Our target is a transcriptional regulator of the BadM/Rrf2 family.

Here is its sequence: MDISARTDYAVRAMLALAESQGSGDDLVSVETLAHRQDLPRKFLEAIVSDLRRAGLVSSVRGTRGGYRLAHEASGITLGDIFRAVDGPLAEVRGLRPHETSYEGVAEHLPTVWVAVRASLRTVLDETSLADVLSGHLPAHVERMAAAPDAWESR

And here is the 65-residue minibinder we start from: SREAELEEVNESLRWFERNFSSEELERLEYEDDDDGSGSRSSSDRRFMRDMYREFLEERRELLAQ

Co-folded model of the target and the binder:
């Protein structure tokens, strides 16, 4: 299961917006976001368009216009951002885990795929932008990251 | 202006040069194959490919003016 480059860029853009709103009711232009993240402006235009379509950011037109979070940072999860730019979690050959079906020795794989999605949701849907920005992650997320070999490649 | 647009496109292409090897850039420019799987890694490759080719095309058009 991959976290796409688009999801990574989207989460970082959303964190930048959350930080700006924490110091005031500041709007942030796409140009400013692109400069801060060292990304081409057109990348962020595409990403912010997806985030706006999903209702995660709102825009204000005009010379002092820009973008801000549409909701409190504590009410926006990493799972919300993932779905906004990449669609459903844990797809299997383009199918949702609960839509997979197999015969014979593979007949129990859908249960495993559903459990994989549930595990992703316990992390991504329970970690807010506010949690990431503050560094006060959910206790179960911290425990998972502290597990033996969690920081080692396999 | 044409000059400002060209500078912006060149900055975007420099971003690709910083983030991809020469071999990767050649693949982004010339390979039309994707695996057709709809996977996240295929989607990322298509996104990067389409953006890179768009920047190259935009630069070509600006230079031809």

All the structures are computed models, and every effect on binding is a prediction that no experiment has tested.

We begin with D32E, in a loop of the binder, and the modelled interaction stays about the same. Neither the aspartate nor the glutamate keeps up any contact with the target, so the same charge on a longer side chain has little to act on. The starting design remains the parent, the best design so far, on which each new candidate is built and against which it is judged.

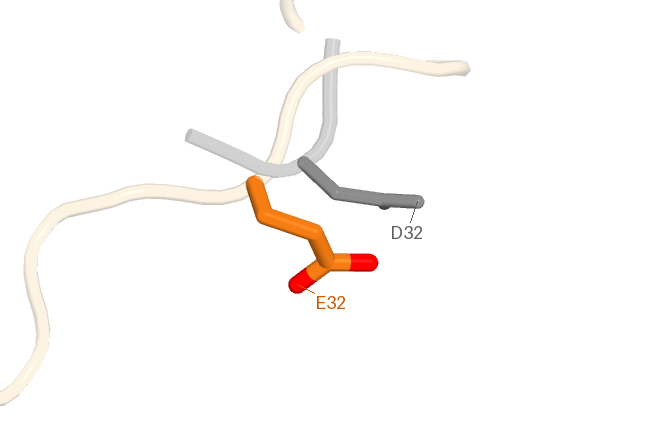
Binder mutation D32E, with the old side chain in gray and the new one in orange; target residues are blue in these close-ups, but none is near enough to appear here. Here and below, any dashes link polar atoms that lie close in one sampled model; the text counts only contacts that most of the models share.

With F47V, in the binder's third helix, the modelled interaction gets weaker. In the parent, F47 lies against the target's R6 and F43. An aromatic ring suits that pair, since it can rest against both an arginine and another ring. Valine is still hydrophobic but probably too short to fill the space, and this candidate cannot be placed reliably on the target. We keep F47.

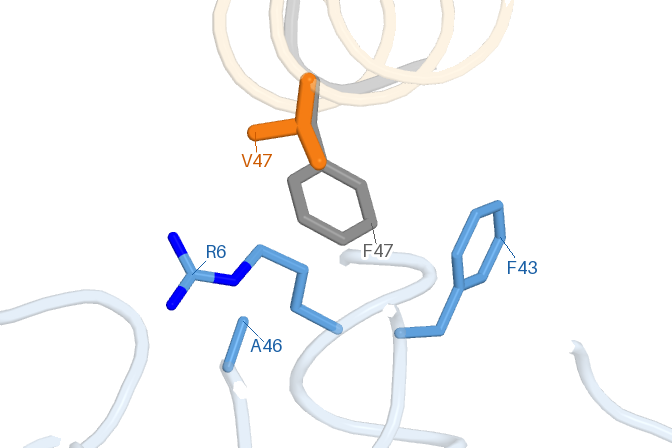
F47V, superimposed on the parent's pose, with target residues R6, F43 and A46.

G36S, back in the binder's loop, leaves the modelled interaction essentially unchanged. Serine adds a small polar side chain where glycine has none, but neither residue consistently touches the target. The parent stays.

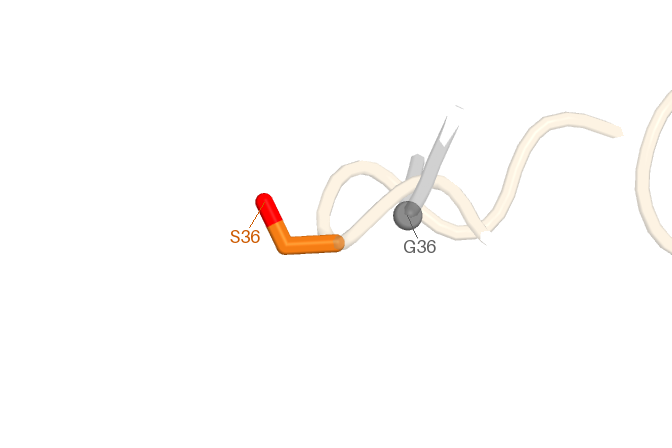
G36S, with no target residue close enough to be drawn.

The next candidate combines E8M in the first helix with D44E in the third, and its modelled interaction is weaker. In the parent, the binder's E8 forms a salt bridge with the target's R41, while its D44 sits against target S4 and A5 and hydrogen-bonds to the A5 backbone. Methionine cannot make the salt bridge, and glutamate may be too long for the backbone bond. The binding position becomes uncertain, and we cannot tell which mutation is responsible. Neither is kept.

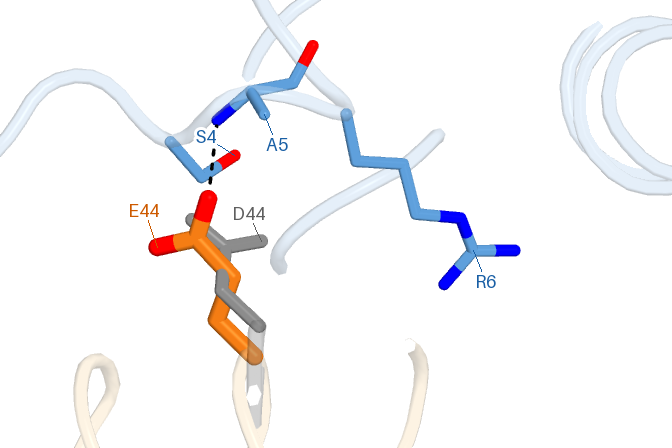
D44E beside target residues S4, A5 and R6.

Now take E58N, in the third helix: the modelled interaction holds about level. The binder's E58 makes a salt bridge with the target's K42, whereas the neutral asparagine only grazes that lysine. The charge pair apparently contributes little, and the parent is unchanged.

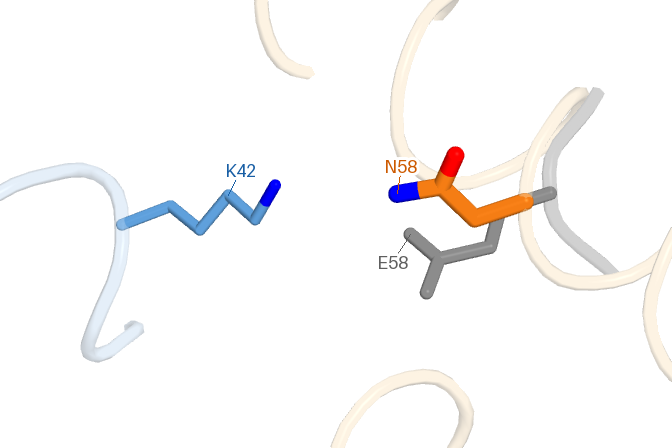
E58N beside the target's K42.

At the same position, E58A also makes no real difference to the modelled interaction. Alanine gives up the salt bridge and has no lasting contact of its own. Both replacements suggest that this bridge is dispensable, as is common when water competes for the charges. With nothing gained, E58 stays.

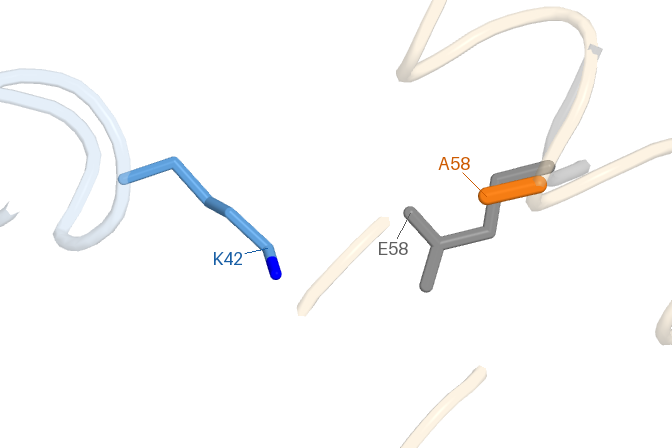
E58A beside the target's K42.

M51F, also in the third helix, strengthens the modelled interaction. The methionine rests on the target's K42 and F43; phenylalanine keeps both and reaches A46 as well. A broad, rigid ring probably covers this face of the target helix better than a slender, flexible chain does. This candidate becomes the parent.

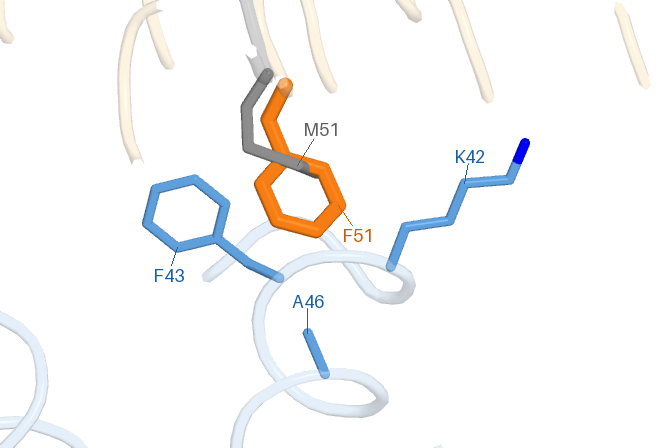
M51F with target residues K42, F43 and A46.

We return to binder position 47 with F47Y, and the modelled interaction gets stronger. Tyrosine lies against the target's R6 and F43 just as phenylalanine does, preserving the ring that valine lacks. The contacts do not explain the gain, though: no new hydrogen bond appears, and the binder's F51 actually loses touch with target A46. We carry Y47 forward.

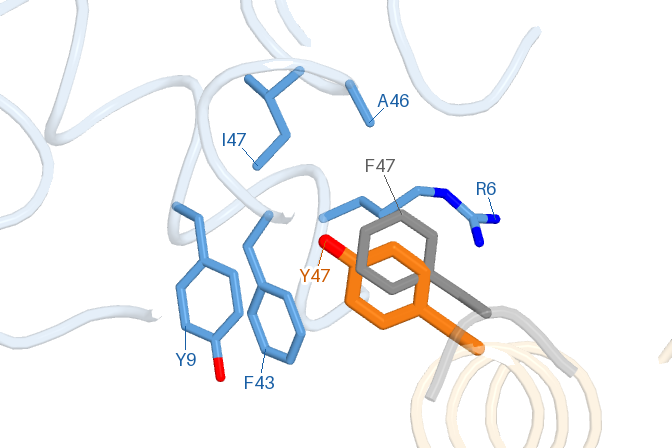
F47Y among the target's R6, Y9, F43, A46 and I47.

Farther along that helix, F55H makes the modelled interaction much weaker. The parent's F55 nestles against the target's P40, K42 and F43, where a proline ring, the carbon chain of a lysine and a phenyl ring offer a largely nonpolar surface. Histidine is aromatic, but smaller and more polar, and is probably a poor match for it. No dependable binding arrangement emerges, so F55 stays.

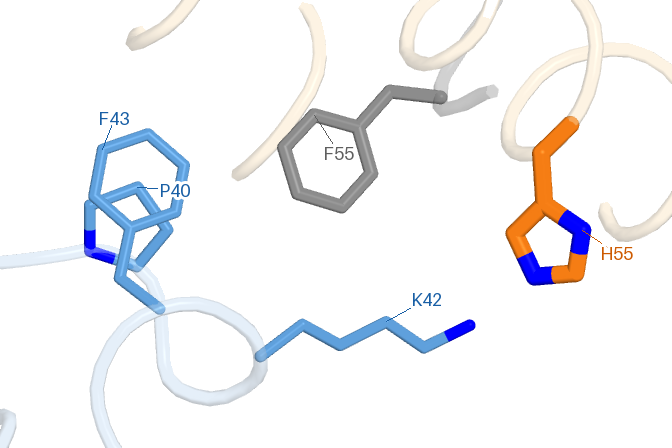
F55H, overlaid on the parent's pose, with target residues P40, K42 and F43.

Now we have two mutations in the third helix, R40W and Y47I, and the modelled interaction weakens sharply. In the parent, the binder's R40 touches target D2, S4 and F82, and its Y47 touches target R6 and F43. The candidate has no trustworthy placement from which to read new contacts. Losing the ring at position 47 echoes F47V, but a bulky tryptophan at position 40 could also be at fault. We discard both.

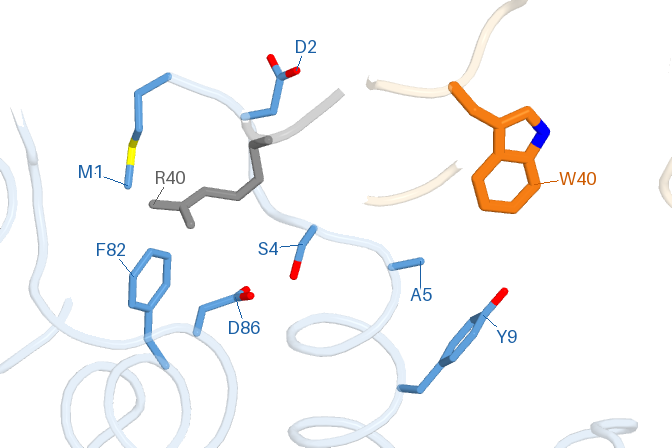
R40W, set onto the parent's pose, with nearby target residues including D2, S4 and F82.

With F55Q, the modelled interaction is far weaker. A flexible polar amide replaces the ring that covers the target's P40, K42 and F43, and it is no longer clear where the binder sits. Together with the histidine result, this suggests that the spot calls for a large nonpolar side chain. The parent keeps its phenylalanine.

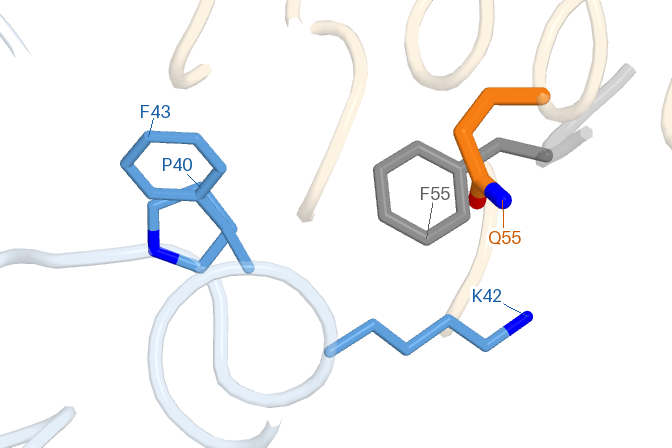
F55Q with target residues P40, K42 and F43.

Over in the first helix, W15M greatly weakens the modelled interaction. The binder's W15 spreads across the target's D38, L39, P40 and F43, and also hydrogen-bonds to the D38 backbone. Methionine has neither the broad face of tryptophan nor its ring NH, which may be why this candidate finds no well-defined position. We retain W15.

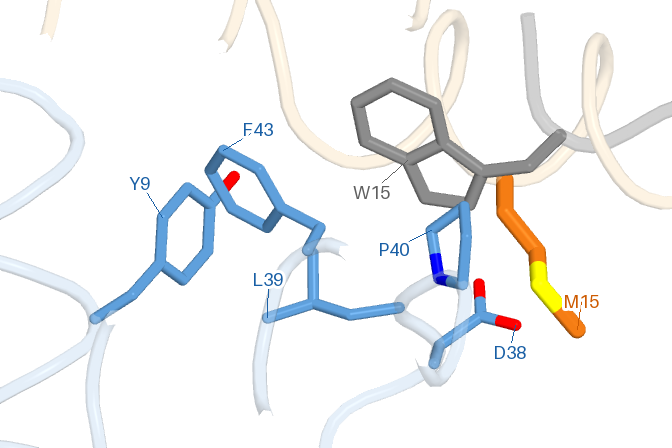
W15M with target residues Y9, D38, L39, P40 and F43.

Pair F16Y in the first helix with R40V in the third, and the modelled interaction grows stronger. The binder's Y16 rests on target F43, as F16 does in the parent. Its V40 still meets target D2 and S4 but no longer reaches F82. Elsewhere, the binder's Y47 picks up a contact with the target's Y9. A small shift in how the helix sits could account for the gain, but we cannot credit either mutation alone. Both go into the new parent.

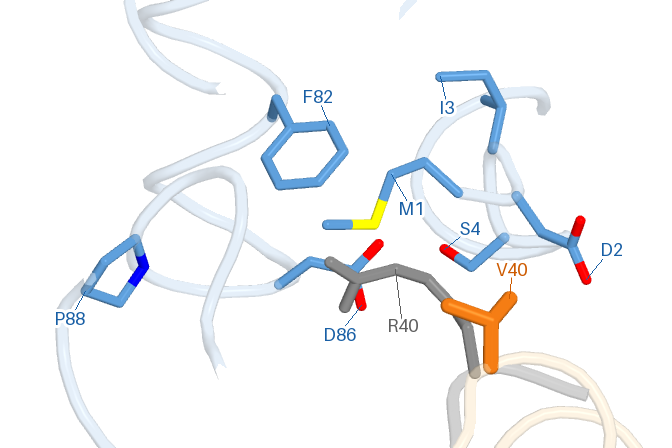
R40V with surrounding target residues, including D2, S4, F82 and P88.

The next candidate changes two neighbors, Y47F and M48Y, and gives a stronger modelled interaction. Back as phenylalanine, binder position 47 keeps its contacts with the target's R6, Y9 and F43. At position 48, tyrosine preserves the methionine's contacts with target Y9 and F43, adds A5, and forms a hydrogen bond to Y9. Two earlier contacts also return: binder E8 pairs with target R41, and binder F51 reaches target A46. The ring and hydroxyl of Y48 are a plausible explanation, although M48Y is never tested alone. This candidate takes over as the parent.

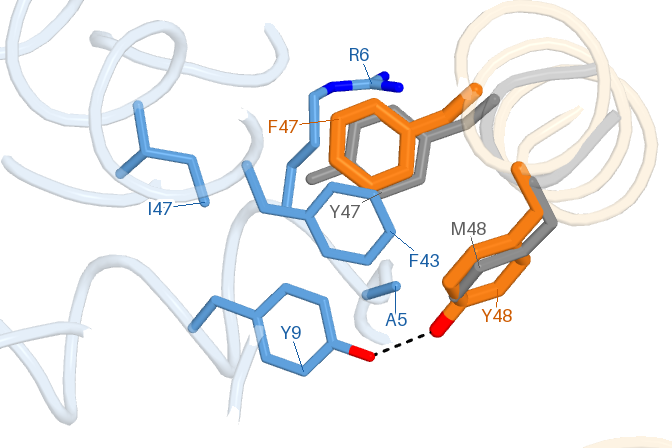
Y47F and M48Y with the target's A5, R6, Y9, F43 and I47.

For S41A, in the third helix, the modelled interaction is much the same as before. The serine only brushes the target's D2, and alanine makes no persistent contact. The binder's F47 also slips away from target Y9, at no evident cost. We stay with the parent.

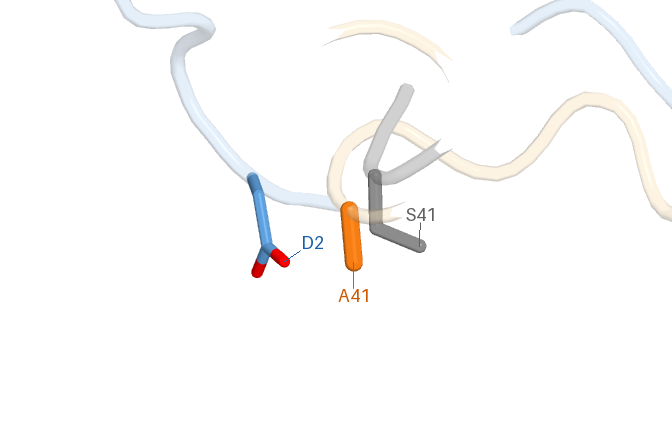
S41A beside the target's D2.

Combining G38T in the binder's loop with R59Q in its third helix leaves the modelled interaction far weaker. Neither original residue has a stable contact with the target, yet the candidate cannot be positioned with confidence, so contacts offer no explanation. Perhaps threonine restricts a turn that glycine allows, or the arginine supports the binder's own fold. Neither mutation is carried forward.

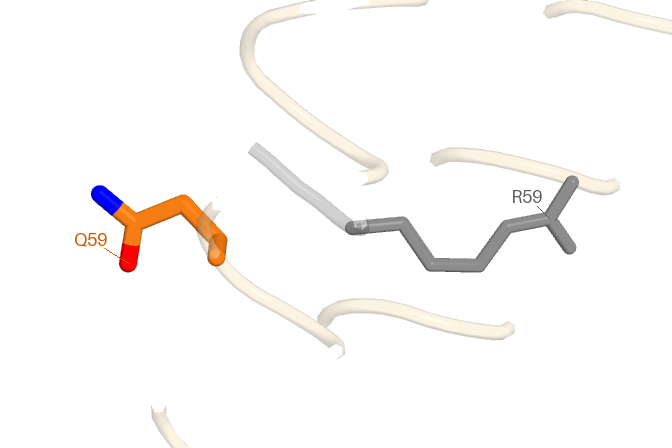
R59Q, superimposed on the parent's pose, with no target residue near enough to be shown.

The best design overall therefore carries F16Y, R40V, M48Y and M51F, with position 47 back at its original phenylalanine. Its modelled interaction is far stronger than that of the starting design, and its interface is predicted with confidence.

Here is its sequence: SREAELEEVNESLRWYERNFSSEELERLEYEDDDDGSGSVSSSDRRFYRDFYREFLEERRELLAQ

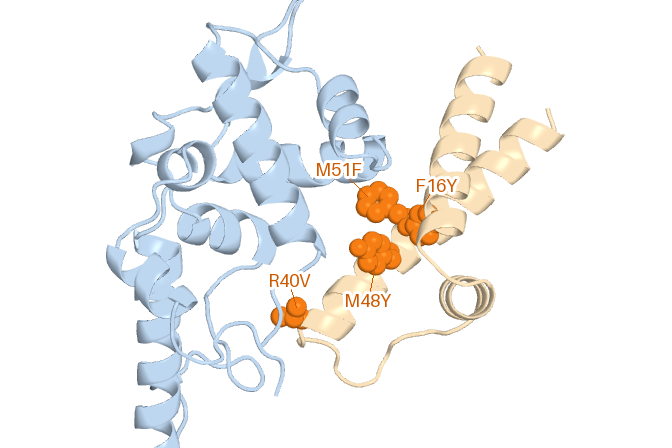
The whole final complex, with the target in pale blue, the binder in pale orange and the side chains that differ from the start as orange spheres.

So what does this target want from a binder? The predictions favor a cluster of aromatic rings around the target's F43, supplied by binder positions 15, 16, 47, 48, 51 and 55. They favor tryptophan at 15, which both covers the target's D38 to P40 loop and bonds to its backbone, and phenylalanine at 51 and 55, alongside target K42. Position 47 accepts phenylalanine or tyrosine against target R6. Tyrosines at 16 and 48 and valine at 40 belong to the favored design too, though each arrives as part of a pair of mutations.

Around that core, the model has polar contacts: binder D44 with the backbone of target A5, binder S43 with target R6, binder E8 and R18 with target R41 and D38 respectively, and binder E54 and E58 with target K42. The E58 bridge appears optional where it is tested, whereas changing E8 and D44 together is disfavored. Above all, the predictions argue against trading the core rings for smaller aliphatic side chains or putting a polar residue at 55. They also favor leaving the binder's G38 and R59 in place, since even residues with no steady target contact can matter to the modelled interaction.